# Mutations in a minibinder against a tail assembly chaperone

The target was a tail assembly chaperone from Gammaproteobacteria.

Target sequence: MKKLNTSALLALSSTALSSLVLKSPKFIINDEPMEADVLIKPLSYDEVTRMFEGDDAQKITVADVVKKRVLLTLFNADTKEPLFSDIEAVGQTHPAILNALHDSSDEVNDFLGKNKLKLKDMNSGANLSSTESVEEPSPKRKRK

Starting binder sequence: SPRAEVRRRAKDILRTIHEYRQKYAGDNSFPEADDFTPEELDEAAAYFATDEAFRAIRRFLLKHVPDRVRALQLLIDFAAQMDKLKEAYDAL

Predicted starting complex, target first:
Amino acid sequence: MKKLNTSALLALSSTALSSLVLKSPKFIINDEPMEADVLIKPLSYDEVTRMFEGDDAQKITVADVVKKRVLLTLFNADTKEPLFSDIEAVGQTHPAILNALHDSSDEVNDFLGKNKLKLKDMNSGANLSSTESVEEPSPKRKRK
Amino acid sequence: SPRAEVRRRAKDILRTIHEYRQKYAGDNSFPEADDFTPEELDEAAAYFATDEAFRAIRRFLLKHVPDRVRALQLLIDFAAQMDKLKEAYDAL
């Protein structure tokens, strides 16, 4: 376990544009493998708070999440400007490209580490709990 | 194989549900992911590929996670897992 002093903690907590992460998503269009360099912005607490501002959280779909995450986190690797101007531009993107871009963003913006196990120098992973079984029907065969 | 990929992704979602049900509502009755048979994983994958499954997960998170930003972070993470599962499932 690495112990940080307060100054190091503050530096690591930054999500400013200087913290953009280079990724090279790969995708296939018409059987031709392609790749492009992009920069991914980690989302701050406030950016997550405002990500669905003006939307009803009770109506957020998977597609909404994918498009908004791509809109807010993808930057041009050369200019460091946002890659997409608005959510409509994201929605008009070729699906293979959009999926690859979203995968790159998911790698950077995996705040809870759910896409991979903790490194061996951390062991816990057993401290979580979950809830409420009556709110929705269980998936089929999910329980015996 | 494609089927094994789908089963693995369904199991990962089930593991996440188990963990979050324990953490946010103290529910220890949800089955552990390793207790699902391959056939049960296939059925779970079919369910997780639906909009209904995401709506159920969204309702759970918004109801039980007290901090709204935390609930949204978890919802974003589930959406990514479910999007990848649906892609793998539709490719079968």

All structures and binding outcomes described here were predicted computationally, and none was measured.

## Y47F

In terms of predicted binding, Y47F was neither a gain nor a loss relative to the starting sequence, which remained the parent. Neither Tyr47 nor Phe47, in the binder's second helix, held a steady target contact, so the hydroxyl appeared dispensable.

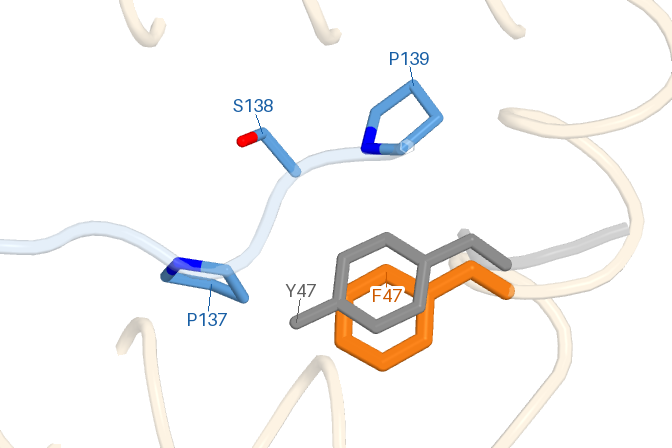
Y47F near target Pro137, Ser138 and Pro139, with the old side chain gray, the new one orange and target residues blue. Throughout, dashed lines are the polar contacts of just the one model drawn; the text goes by what most predictions agree on, which may be fewer bonds.

## D27Y

The modelled grip of the D27Y design neither tightened nor loosened, and the mutation was not kept. Asp27, in a binder loop, had no steady partner, whereas Tyr27 lay against target Thr131 and hydrogen-bonded to the backbone of Glu132. As the pose shifted, binder Glu40 gained a salt bridge to target Arg141, but binder Arg58 left target Ile60 and binder Asp77 lost its bridge to target Arg69. These changes may have cancelled out.

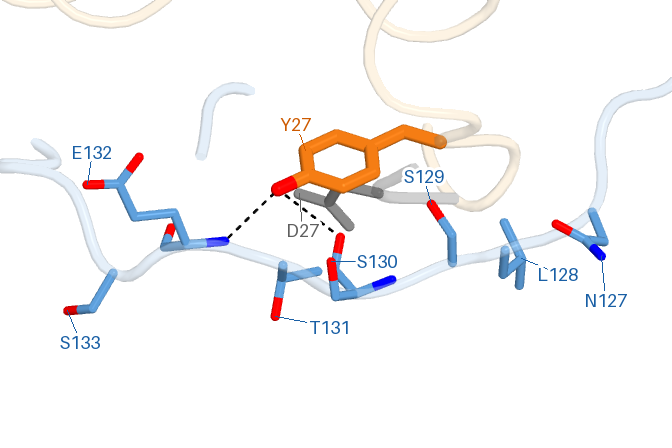
D27Y beside target residues Asn127 to Ser133.

## E43A

For binding to the target, E43A was predicted to be inconsequential, leaving the parent sequence unchanged. This position in binder helix 2 made no lasting target contact with or without its carboxylate.

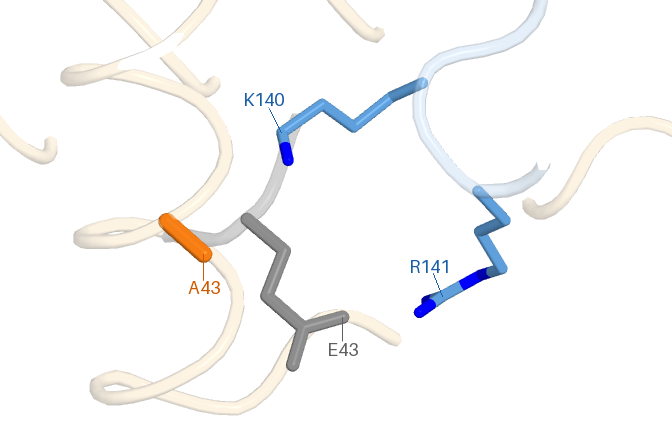
E43A with target Lys140 and Arg141.

## K63R

K63R brought neither gain nor loss in computed binding and was set aside. Arg63, in binder helix 3, reached target Glu132, where lysine had lacked a stable contact. The pose moved, however, and the bridge from binder Asp77 to target Arg69 was lost.

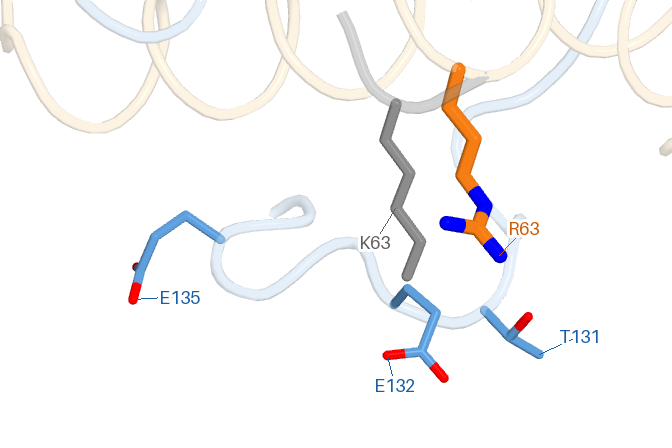
K63R with target Thr131, Glu132 and Glu135.

## A80K

The predicted grip of the A80K design loosened greatly, and the parent sequence was retained. Ala80, in binder helix 4, had only grazed target Arg69, His102 and Asp106. Lys80 pressed against His102 and Asp106 and formed a salt bridge with the latter, but binder Asp77 lost its bridge to target Arg69, and binder Lys84 its packing against target Asp103. Since the Asp77 bridge had been lost harmlessly before, crowding by the long lysine seemed a likelier cause.

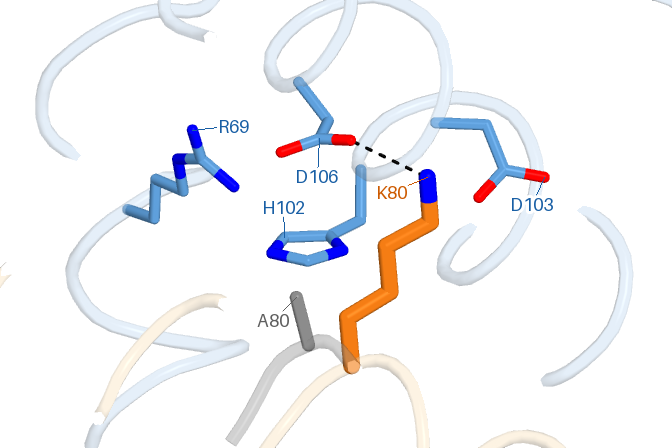
A80K among target Arg69, His102, Asp103 and Asp106.

## R70W

R70W was inconsequential for modelled binding and was not adopted. In binder helix 4, tryptophan rested on target Leu112, which arginine had only brushed. Although an aromatic ring suits a leucine neighbour, the closer contact brought no evident advantage.

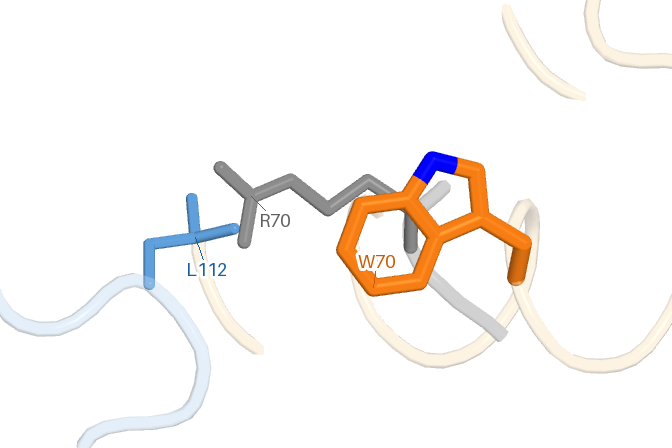
R70W beside target Leu112.

## R59T

In predicted binding, R59T stood level with the parent sequence, which was kept. Arg59, in binder helix 3, had no steady target partner, and the shorter threonine made only a glancing contact with target Gln58.

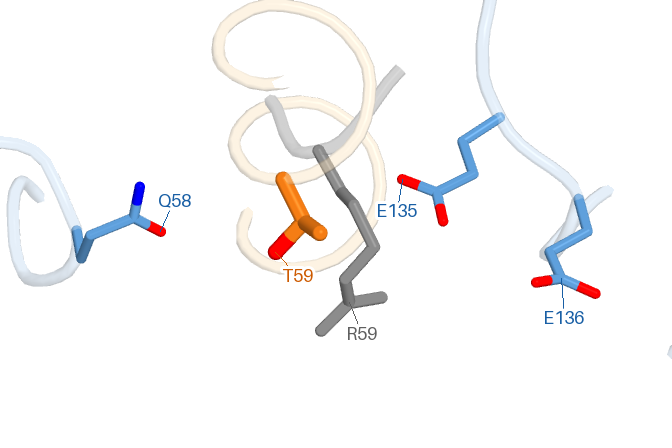
R59T with target Gln58, Glu135 and Glu136.

## P31W

The computed grip of the P31W design tightened, and it became the parent sequence. Pro31, in a binder loop, had no stable target contact, while Trp31 lay against target Arg141, a pairing that suits a broad aromatic ring. In the shifted pose, binder Asp51 met target Thr61, and binder Phe54 gained target Ile60 and Val65. Binder Arg58 gave up its packing against target Lys59 and Ile60 and its hydrogen bond to the Ile60 backbone. The benefit may have come from the tryptophan contact, the reseating of helix 3, or both.

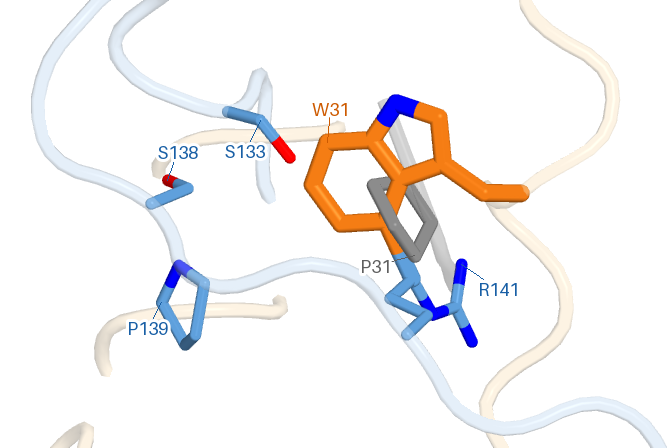
P31W with target Ser133, Ser138, Pro139 and Arg141, the old binder laid onto the new pose.

## D77G

For binding to the target, D77G was predicted to be beneficial, and it joined P31W in the parent sequence. Asp77, in binder helix 4, had formed salt bridges with target Arg69 and Lys114, and both packed against and hydrogen-bonded to the backbone of Phe111 and Leu112. It had also sat close to the like charges of target Asp106 and Asp110.

Gly77 merely brushed target Leu112. As the pose adjusted, binder Phe78 and Gln81 settled on that leucine and binder Thr16 hydrogen-bonded to target Lys114, while binder Phe36 and Leu74 lost target Arg141 and Leu112, respectively. Relief of charge repulsion and the new packing plausibly outweighed the lost bridges and glycine's usual cost in a helix.

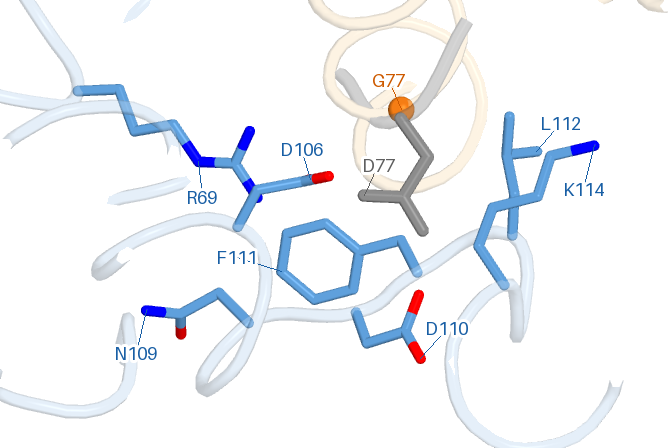
D77G among target Arg69, Asp106, Asp110, Phe111, Leu112 and Lys114.

## A79I

In terms of predicted binding, A79I was a step backward from the parent sequence and was dropped. Both Ala79 and Ile79, in binder helix 4, contacted target Val65. Binder Ala80 gained target Asp106, but binder Ile76 lost target Val65 and binder Asp83 lost target Val62. The branched side chain may have levered its neighbours off these valines.

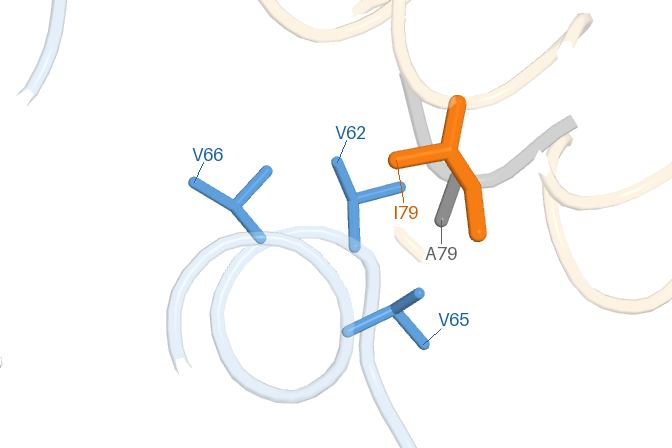
A79I facing target Val62, Val65 and Val66.

## R58D

The expected grip of the R58D design loosened sharply, so arginine was retained. In the parent sequence, Arg58 of binder helix 3 only skimmed target Ala57 and Ile60, too little to explain so large a loss. The mutant could not be placed reliably on the target, leaving any role for the reversed charge conjectural.

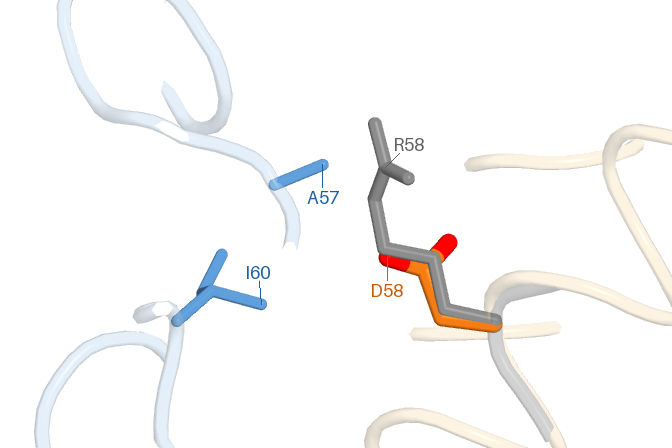
R58D with target Ala57 and Ile60, the variant laid onto the earlier design's pose.

## E40H

E40H had no appreciable consequence for computed binding and was not carried forward. Neither glutamate nor histidine at this site in binder helix 2 engaged the target steadily.

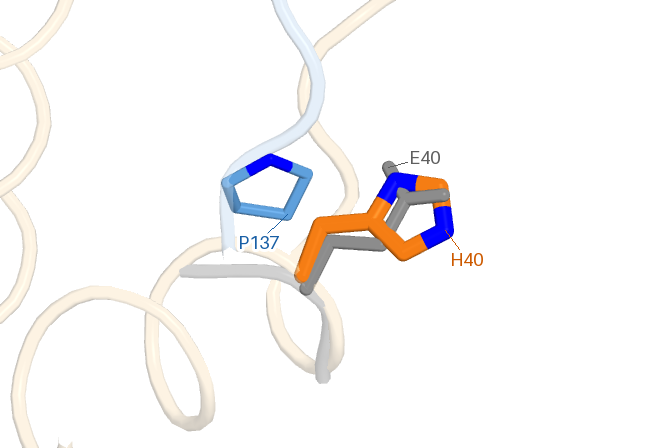
E40H near target Pro137, the old binder laid onto the new pose.

## R59Y

R59Y was neither a gain nor a loss in modelled binding, and the parent sequence stood. Like arginine, tyrosine at this position in binder helix 3 found no lasting target partner.

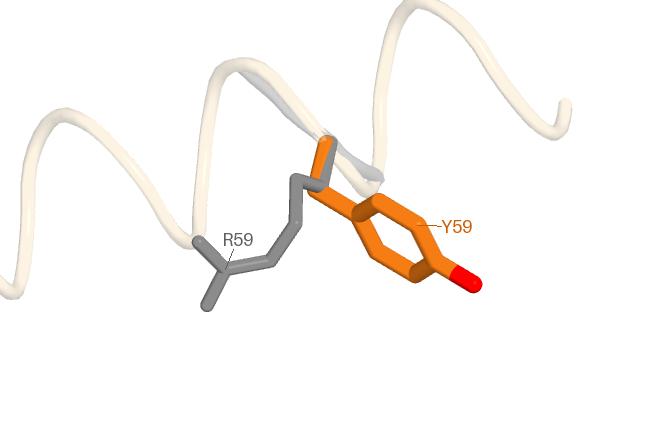
R59Y, the old binder laid onto the new pose, with no target residue close enough to draw.

## F36L

The predicted hold of the F36L design was neither tighter nor looser, and phenylalanine was kept. Phe36, in a binder loop, had only grazed target Lys142, so little was apparently sacrificed when leucine made no steady contact.

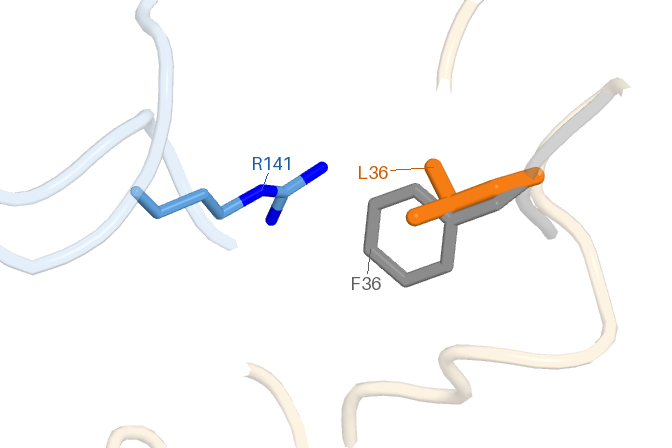
F36L near target Arg141, the old binder laid onto the new pose.

## R59K

For target binding, R59K was computed to be inconsequential and was not retained. Lysine preserved the charge in binder helix 3 and, like arginine, had no stable target contact. Together with threonine and tyrosine, it suggested a position tolerant of varied size and charge.

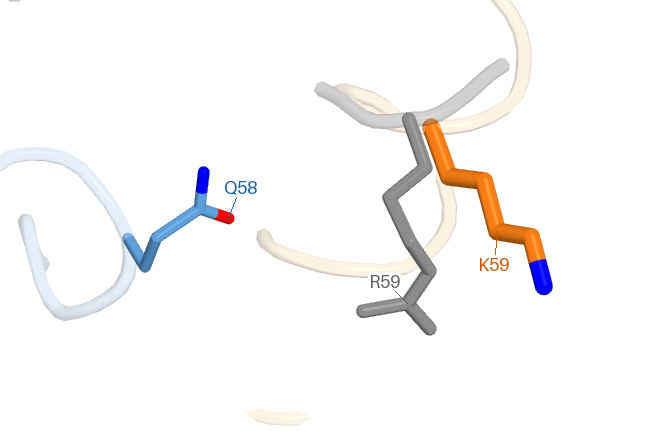
R59K near target Gln58.

## E32P

E32P neither advanced nor set back predicted binding, so the parent sequence stayed. Glu32, in a binder loop, had leaned on target Pro139. The substituted proline held no steady contact, implying that this interaction contributed little.

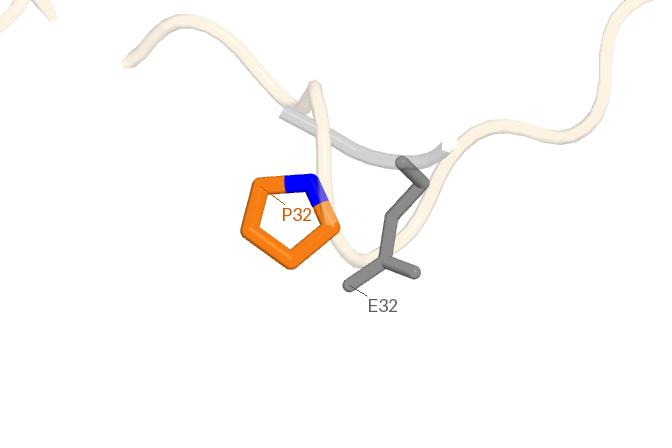
E32P, the old binder laid onto the new pose, with no target residue near enough to show.

## E40W

The modelled grip of the E40W design neither tightened nor loosened, and the mutation was left out. Unlike the unengaged Glu40 of binder helix 2, Trp40 reached target Lys142, and binder Lys86 met target Val62 in the shifted pose. These added contacts yielded no clear benefit.

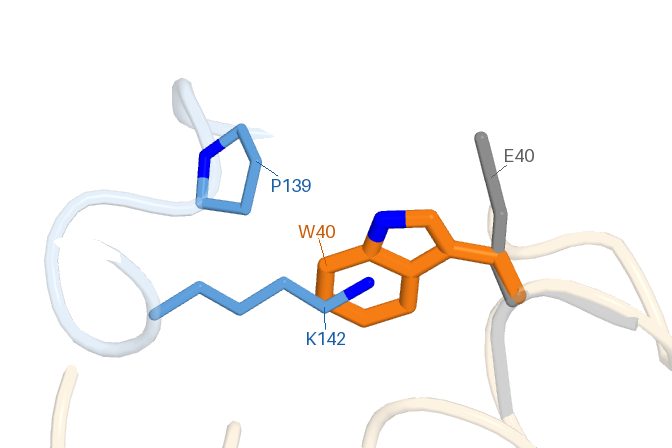
E40W with target Pro139 and Lys142, the old binder laid onto the new pose.

## P31W+D77G and the target's preferences

The best design overall was P31W+D77G, which had a confidently modelled interface and was predicted to bind far better than the starting sequence.

Final binder sequence: SPRAEVRRRAKDILRTIHEYRQKYAGDNSFWEADDFTPEELDEAAAYFATDEAFRAIRRFLLKHVPDRVRALQLLIGFAAQMDKLKEAYDAL

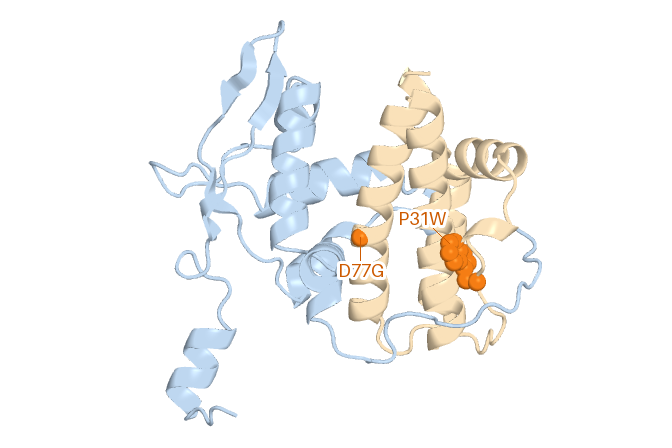
The whole P31W+D77G complex, with the target pale blue, the binder pale orange and the mutated side chains as orange spheres.

The predictions favored a largely hydrophobic interface carried by binder helices 3 and 4. Binder Ile76 sat among target Val48, Met51, Phe52, Val65, Arg69 and Phe111, supported by binder Val69, Leu72, Gln73 and Leu75, while binder Phe54 covered target Ile60, Thr61, Val62 and Val65. Binder Tyr20, Phe78 and Gln81 gathered around target Leu112. Polar links joined binder Thr16, Lys84 and Glu87 to target Lys114, Asp103 and Asn99, respectively.

At binder position 77, the predictions favored glycine over an acid facing the target's aspartates. They also favored tryptophan at 31, although its contact with target Arg141 was not a steady part of the final interface. Small side chains were preferred at 79 and 80, and arginine at 58; the substitutions to avoid were isoleucine, lysine and aspartate, respectively. Mutations at binder positions 27, 32, 36, 40, 43, 47, 59, 63 and 70 made little predicted difference, even when they added contacts.